The target was the DNA repair protein Rad50 from Arcobacteraceae, possibly a single domain of it: MITIQMKLKDIIEKIMIPESKTFLNELDEMINNNTSTDDDLEAKKDMEYFLEELQTILKTIDNNQLNDKEAEEIYEKINFMLEMHHNEHLDNEI

The starting binder was a nanobody (VHH), numbered sequentially along its chain: DVQLVESGGGLVQPGGSLRLSCAASGDVSGINLMGWYRQAPGKQRELVATILDRTATKYADSVKGRFTISRDNAKNTVYLQMNSLRPEDTAVYYCNANRILLLKGNDDYWGQGTLVTVSS

In silico complex, binder last:
């Protein structure tokens, strides 16, 4: 039996956190090389907050403190974000 | 909170172009989804175009290839470039902004609307 909490944990651990950390590393390199823009600095703040949310969700799941409704709502938001980025790539292909 | 002010609407002939602007002000930190909806008389409000995380875009099928959404992050402004306008594009166009956070409820903001009329 695969629960919504298990689906959510899986997508966070295998997709969302790795991609977020990769993006943060790229931003940190630009900042360290003095090639960053103000927009890059704002993107870093936004991504750090997002990563903190992801880690909090994992902790809440591990503590059995995330109910099905809450997990489904978060999963839908993550899927919306992933689908927006996927649809962008499809719309750009001929 | 957050205030959205639309501009750029007006009367234009078929085949013409308009550029809509929506400037966001107030507590704009963390707004990650902005877009345009439209409502023609007697119809439900429908999505026209949206932009997520400053880069990912989605368009209604009826406007693909004719409309382009873009965002100027320095001004917290989203634009809708409307080309090859048709009479069926006539509607009130509404700017929408969202702060989508995983652990908090929705922050959803709407502008007052700007009228676009496409008629010869």
């Amino acid at each position: 039996m695969i629960t919504i909490q298990m689906k959510l944990k899986d997508i966070i651990e295998k997709i969302m956190i790795p991609e977020s950390k990769t993006f943060l590393n790229e931003l940190d390199e630009m900042i360290n090389n003095n090639t960053s823009t103000d927009d890059d600095l704002e993107a870093k703040k936004d991504m750090e907050y997002f990563l903190e949310e992801l880690q909090t969700i994992l902790k809440t799941i591990d503590n059995n403190q995330l109910n099905d409704k809450e997990a489904e709502e978060i999963y839908e938001k993550i899927n919306f974000m992933l689908e927006m980025h996927h649809n962008e790539h499809l719309d750009n292909e001929i | 909170d957050v205030q959205l002010v639309e501009s750029g609407g007006g009367l234009v002939q078929p085949g013409g172009s308009l550029r809509l602007s929506c400037a966001a002000s107030g507590d704009v930190s963390g707004i990650n989804l902005m877009g345009w909806y439209r409502q023609a008389p007697g119809k439900q409000r429908e999505l026209v175009a949206t932009i997520l995380d400053r880069t990912a875009t989605k368009y209604a099928d009826s406007v693909k290839g004719r409309f382009t959404i873009s965002r100027d992050n320095a001004k917290n402004t989203v634009y809708l470039q409307m080309n090859s306008l048709r009479p069926e594009d006539t509607a009130v166009y509404y700017c929408n902004a969202n702060r989508i956070l995983l652990l908090k409820g929705n922050d959803d903001y709407w502008g007052q609307g700007t009228l676009v009329t496409v008629s010869s």

All structures and binding outcomes below were computed predictions rather than measurements.

The first candidate carried G105P in the binder's CDR3, where Gly105 had no steady contact with the target. The model indicated that this swap would probably improve binding. Pro105 only grazed target Lys77, and binder Ala56 gained contact with target Glu88. Proline restricts the backbone, so it may have steadied the loop in its bound shape. This candidate became the parent.

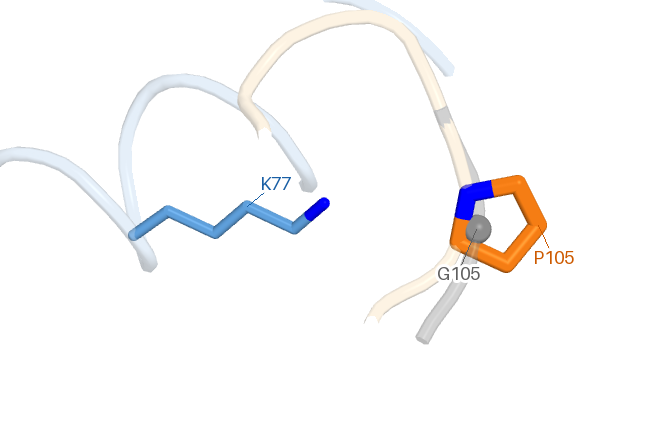
G105P near target Lys77, with the old side chain gray, the new one orange and target residues blue. In every panel, a dashed line is a polar contact in that particular model; the text follows the consensus of the predictions, so the two can differ.

L102G removed a CDR3 side chain that lay against target Phe50, Glu53, Leu54, Ile57, Ile74 and Lys77, at a position that also made a backbone hydrogen bond to Glu53. Given this swap, the candidate was expected to fall far short of the parent in binding. No reliable pose emerged, suggesting that leucine anchored the loop in this largely hydrophobic pocket.

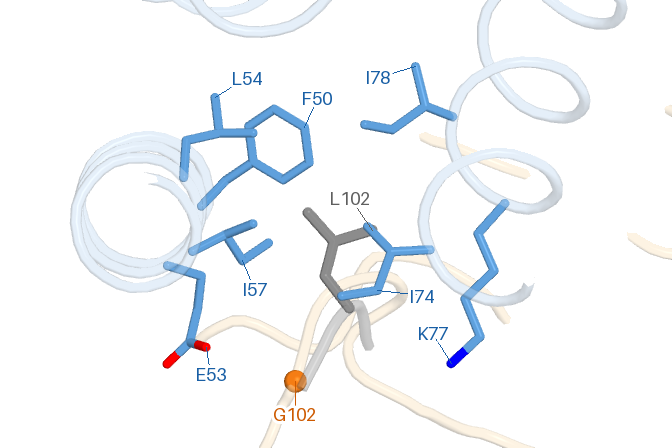
L102G with target Phe50, Glu53, Leu54, Ile57, Ile74, Lys77 and Ile78.

A56D changed a CDR2 alanine that touched target Met84, His85 and Glu88. Applied to the parent, it was predicted to be roughly binding-neutral. Asp56 retained Met84 and His85 but not Glu88, and binder Thr50, Asp53 and Leu101 lost contacts. The position apparently tolerated a charge, but the swap was not kept.

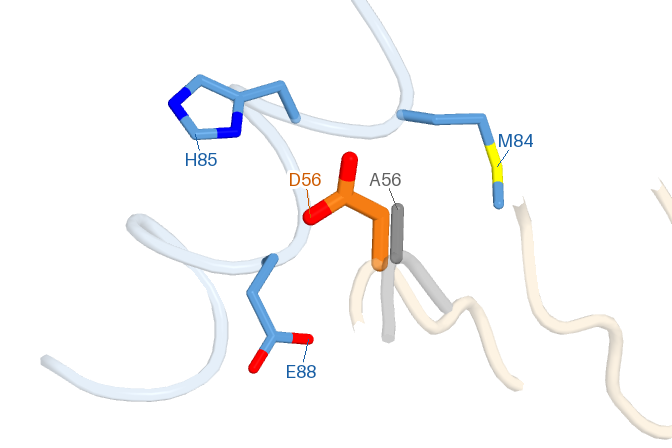
A56D with target Met84, His85 and Glu88.

N106D replaced a CDR3 asparagine that was hydrogen-bonded to target Lys77. Modelling suggested essentially unchanged binding. Asp106 formed a salt bridge with the same lysine, while binder Ala56 lost target Glu88. The cost of stripping water from a charged group may have offset the added attraction, and the parent was retained.

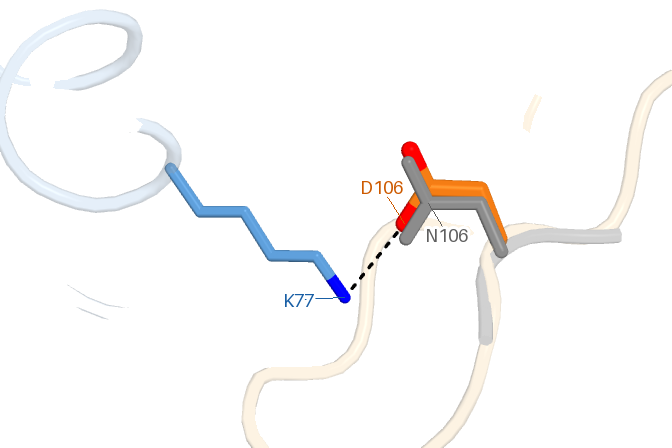
N106D with target Lys77.

L102D put an acid in place of the binder leucine that filled the pocket around target Phe50, Leu54, Ile57 and Ile74. For predicted binding, this was very harmful. The pose shifted, leaving Asp102 hydrogen-bonded to target Tyr49 and close to the like charge of Glu53. New contacts from binder Gly30, Asp53 and Arg54 evidently could not make up for the lost hydrophobic packing.

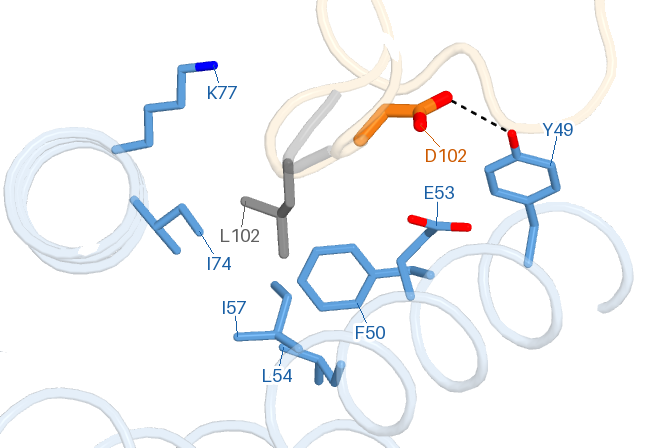
L102D with target Tyr49, Phe50, Glu53, Leu54, Ile57, Ile74 and Lys77.

D108E lengthened an acidic CDR3 side chain that had no steady target contact. When the candidate was compared with the parent, its predicted binding was judged better. Glu108 made no stable contact either, and binder Ala56 lost target Glu88, so the contacts did not explain the gain. The new parent carried both G105P and D108E.

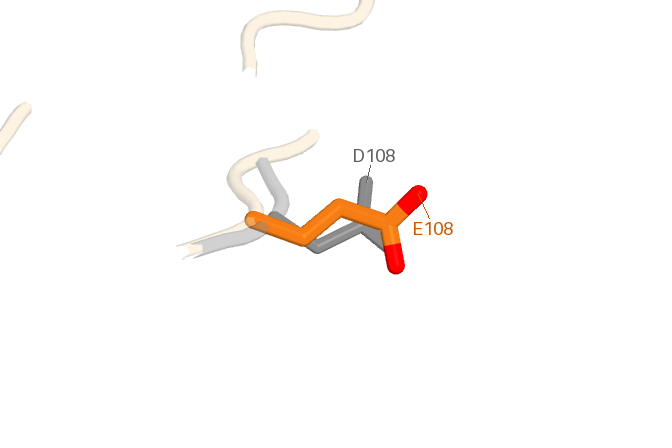
D108E, with no target residue close enough to be drawn.

L103E altered a CDR3 leucine that rested on target Glu53, Thr56 and Ile57 and made a backbone hydrogen bond to Glu53. According to the model, binding would probably be compromised. Glu103 preserved the hydrogen bond and the contacts with Thr56 and Ile57, but brought its charge close to Glu53. Repulsion and a less hydrophobic side chain were both plausible causes, and the swap was dropped.

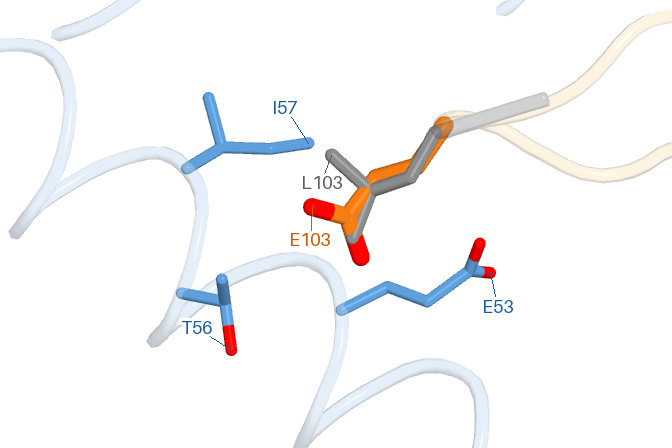
L103E with target Glu53, Thr56 and Ile57.

L102Q introduced a neutral, polar side chain where the binder's leucine had occupied the target's hydrophobic pocket. This candidate was expected to bind far less well than the parent. The pose moved, and Gln102 only brushed target Glu53 and Lys77. Binder Leu101 picked up target Phe50 and Ile78 but lost its backbone hydrogen bond to Lys77. Even without a charge, a polar group seemed a poor match for the pocket.

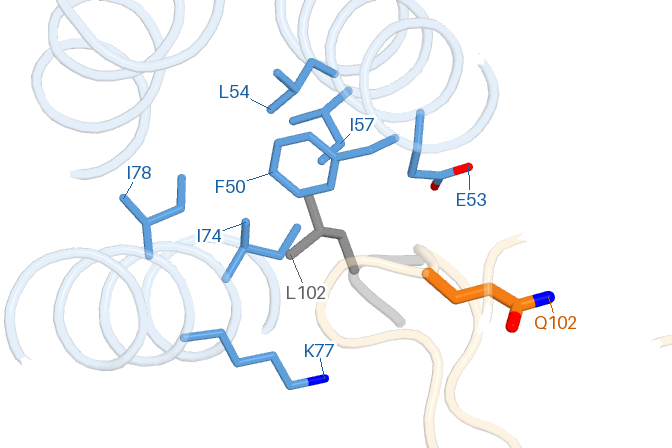
L102Q with target Phe50, Glu53, Leu54, Ile57, Ile74, Lys77 and Ile78.

I100F enlarged a CDR3 residue that sat against target Lys77, Phe80 and Met81. In the prediction, the swap disfavored binding. Phe100 touched the same residues, while binder Asp53 lost its hydrogen bond to target His85. The ring reached no new partners and may have fitted less snugly than isoleucine, which was retained.

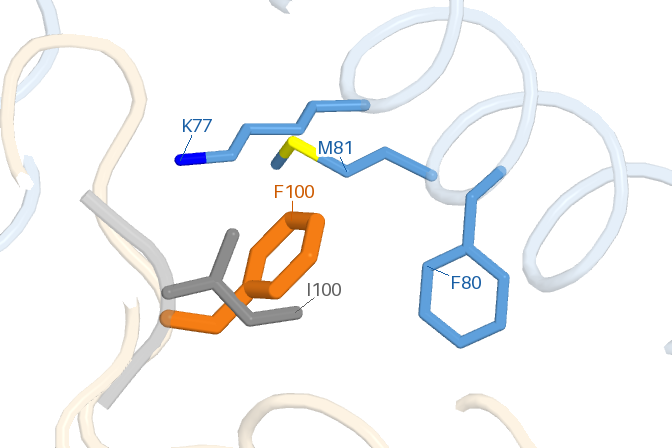
I100F with target Lys77, Phe80 and Met81.

L102Y placed an aromatic ring at the binder position whose leucine contacted target Phe50, Leu54, Ile57 and Ile74, among others. The calculation suggested much poorer binding. Tyr102 made only marginal contact with target Glu53, which binder Leu103 no longer packed against. Tyrosine was probably too bulky, or too polar at its tip, to take leucine's place.

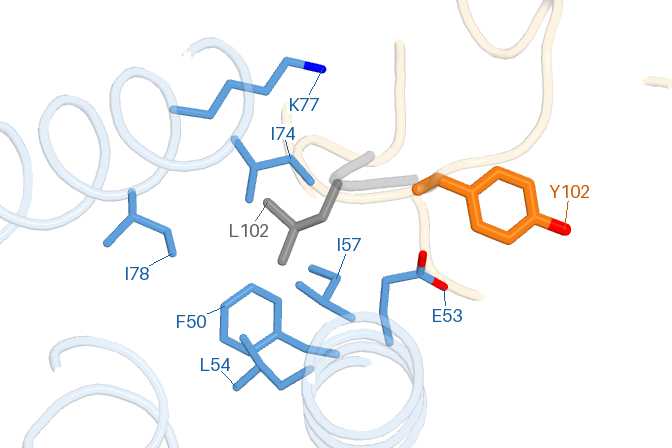
L102Y with target Phe50, Glu53, Leu54, Ile57, Ile74, Lys77 and Ile78.

L103K introduced a positive charge where the binder's leucine lay across target Glu53, Thr56 and Ile57. Its predicted effect on binding was severely harmful. The model could not place the binder with confidence. Although lysine could in principle pair with Glu53, neither charge had suited this position, which pointed to a need for leucine's nonpolar surface.

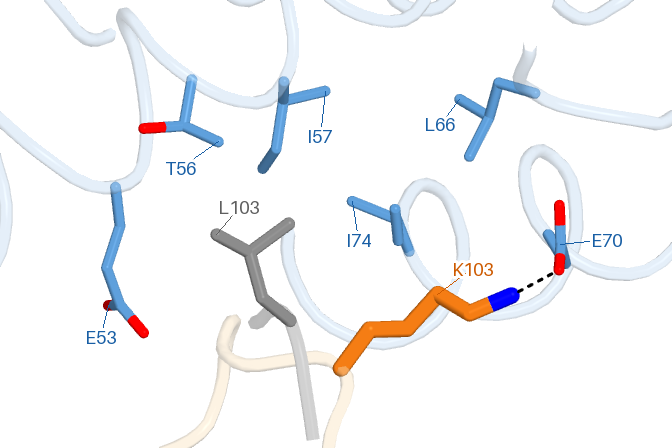
L103K with target Glu53, Thr56, Ile57, Leu66, Glu70 and Ile74.

P105Y exchanged the CDR3 proline acquired earlier, which only grazed target Lys77. Against the parent, the candidate's computed binding was judged worse. Tyr105 touched Lys77 just as lightly. Since proline had outperformed both glycine and tyrosine without substantial contact, its advantage probably lay in constraining the backbone, and it was kept.

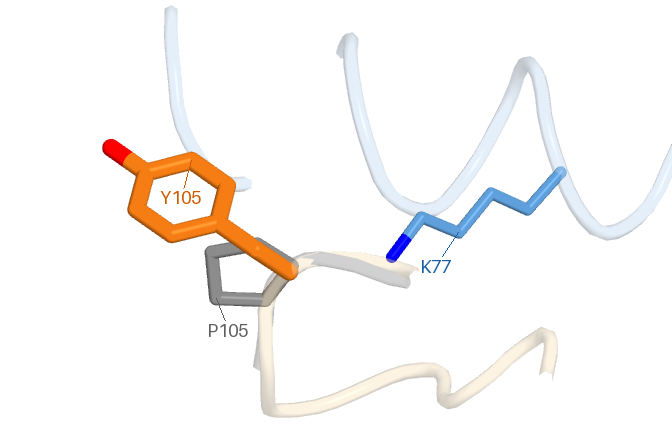
P105Y with target Lys77.

L103D substituted a short acid for the binder leucine that covered target Glu53, Thr56 and Ile57. The model indicated that binding would probably be badly compromised. Asp103 sat near the like charge of Glu53 and kept neither the packing nor the backbone hydrogen bond. Binder Ile100 and Leu102 also lost target Lys77, and binder Thr50 lost Met84. Aspartate may have fared worse than glutamate because it was too short to preserve the packing.

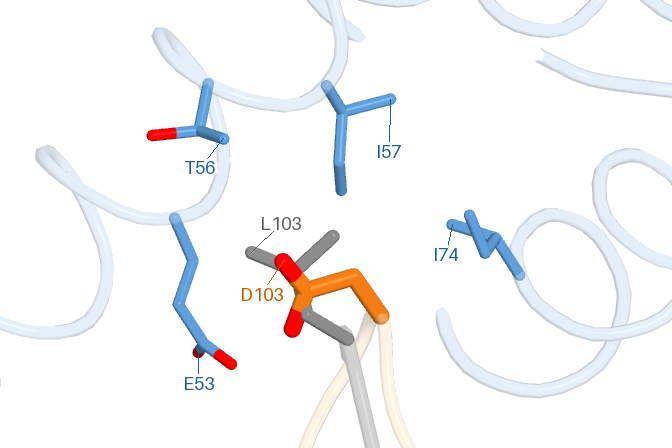
L103D with target Glu53, Thr56, Ile57 and Ile74.

N106K replaced the binder asparagine that was hydrogen-bonded to target Lys77. Given this swap, the candidate was expected to roughly equal the parent in binding. Lys106 made only slight contact with Lys77, and binder Thr50 lost target Met84. With amide, acid and base performing alike, this polar contact appeared to contribute little, and asparagine stayed.

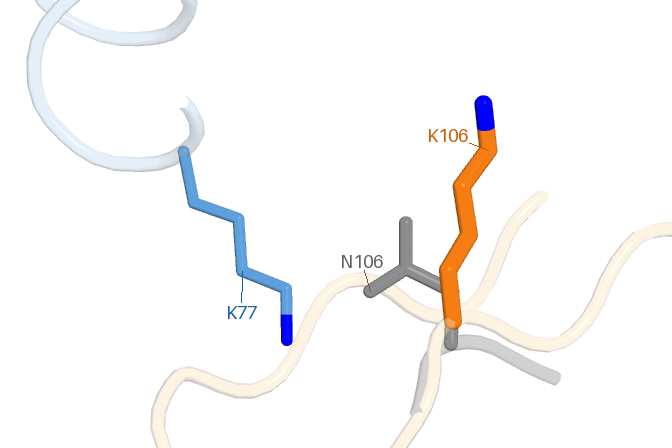
N106K with target Lys77.

L102G was tried again, now on the parent carrying D108E, removing the side chain from the pocket at target Phe50, Leu54, Ile57 and Ile74. It was predicted to disfavor binding strongly. This time a pose was obtained, with Gly102 hardly reaching target Glu53. Binder Leu101 moved onto target Phe50 and Leu54, and binder Arg99 onto Tyr49, but Leu101 lost its hydrogen bond to Lys77, and binder Thr50 and Lys58 lost Met84. The neighboring leucine apparently could not stand in for Leu102.

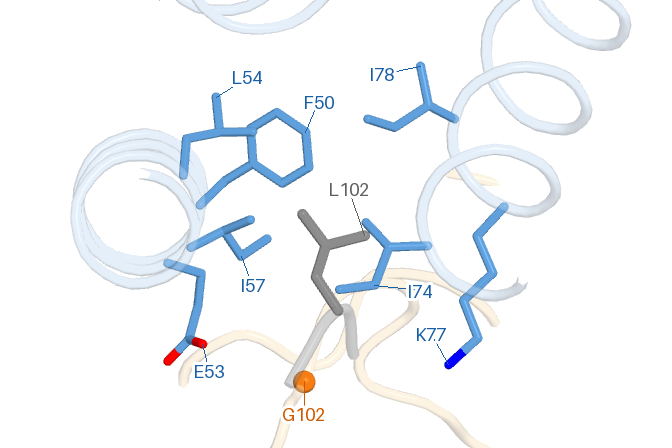
L102G with target Phe50, Glu53, Leu54, Ile57, Ile74, Lys77 and Ile78.

L52A shortened a CDR2 leucine that lay on target Met81 and Met84. Modelling suggested far poorer binding. Ala52 only skimmed target Met84 and His85, while binder Thr50 and Ala56 lost Met84 and binder Ile100 lost target Lys77. Leu52 thus seemed to be a second hydrophobic anchor that supported the surrounding contacts, and it was retained.

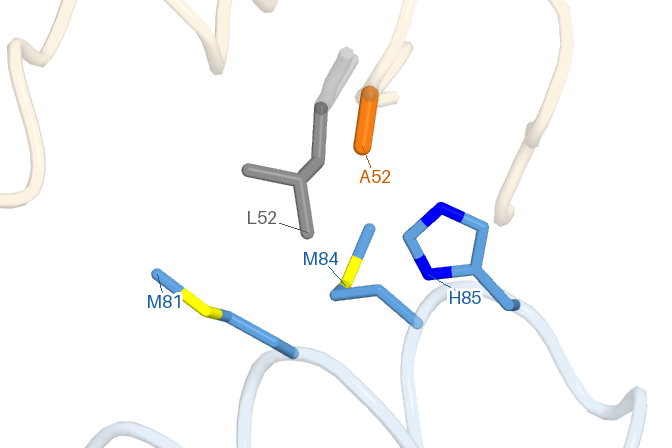
L52A with target Met81, Met84 and His85.

D53Q changed a CDR2 aspartate that was hydrogen-bonded to target His85. For predicted binding, the swap was harmful. Gln53 lost that bond and made only a glancing contact with target Met47, although binder Arg54 gained a salt bridge to target Asp40. The shorter, charged aspartate was probably the better partner for the histidine, and the parent stood.

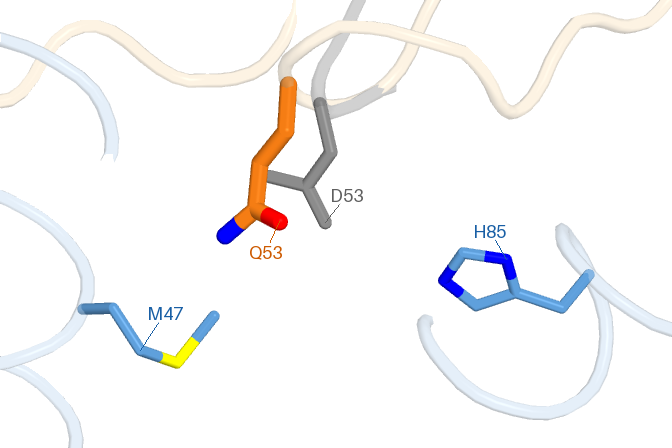
D53Q with target Met47 and His85.

G30W added a large ring in CDR1, where glycine had only a slight contact with target Asp46. Compared with the parent, the candidate was judged worse in predicted binding. Trp30 lay against target Asp46 and Tyr49, while binder Thr50 lost target Met84. The added contact may have been outweighed by crowding or by the loss of a backbone shape that glycine allowed.

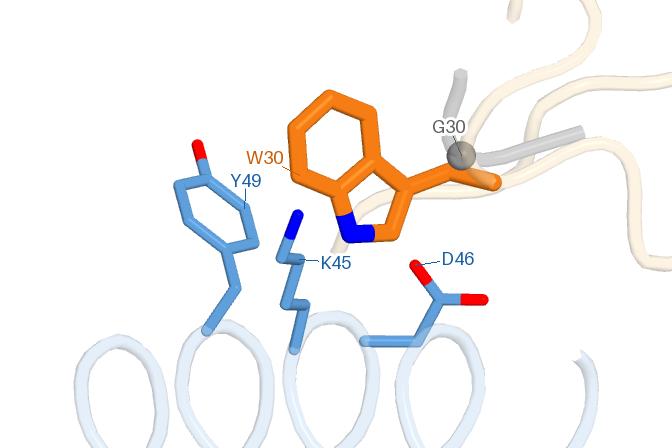
G30W with target Lys45, Asp46 and Tyr49.

The best design overall carried G105P and D108E. It was predicted to bind far better than the starting nanobody, and its interface was modelled with confidence.

Its sequence was: DVQLVESGGGLVQPGGSLRLSCAASGDVSGINLMGWYRQAPGKQRELVATILDRTATKYADSVKGRFTISRDNAKNTVYLQMNSLRPEDTAVYYCNANRILLLKPNDEYWGQGTLVTVSS

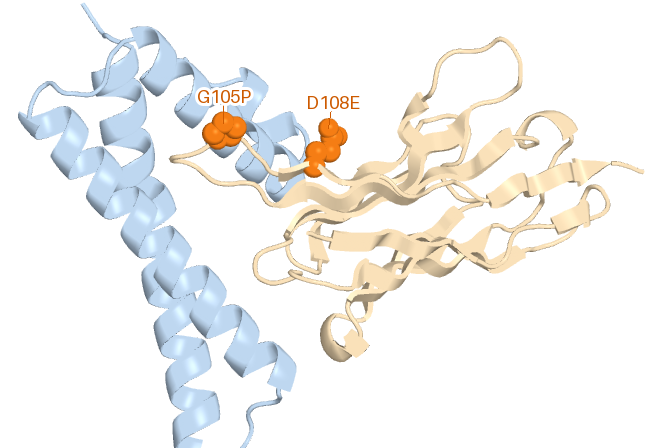
The final complex, with the target pale blue, the binder pale orange and the side chains that differ from the start as orange spheres.

Taken together, the predictions favored a binder that laid aliphatic side chains on the target's helices. Binder Leu102 filled the pocket formed by target Phe50, Leu54, Ile57 and Ile74, and glycine, aspartate, glutamine and tyrosine were all far poorer there. Binder Leu103 covered target Thr56 and Ile57 and tolerated neither charge. On the patch of target Phe80, Met81 and Met84, the binder fared better with Leu52 than with alanine, and with Ile100 than with phenylalanine. CDR3 backbone hydrogen bonds to target Glu53 and Lys77 accompanied this packing, and binder Asp53 was preferred over glutamine beside target His85.

Both predicted gains came from binder positions with little or no target contact: Pro105, which probably stiffened CDR3, and Glu108, whose benefit remained unexplained. Binder positions 56 and 106 accepted the charged residues tried without benefit. The predictions argued against shrinking the leucine anchors or making them polar, placing acids close to target Glu53, and introducing aromatic rings at binder positions 30, 100, 102 or 105.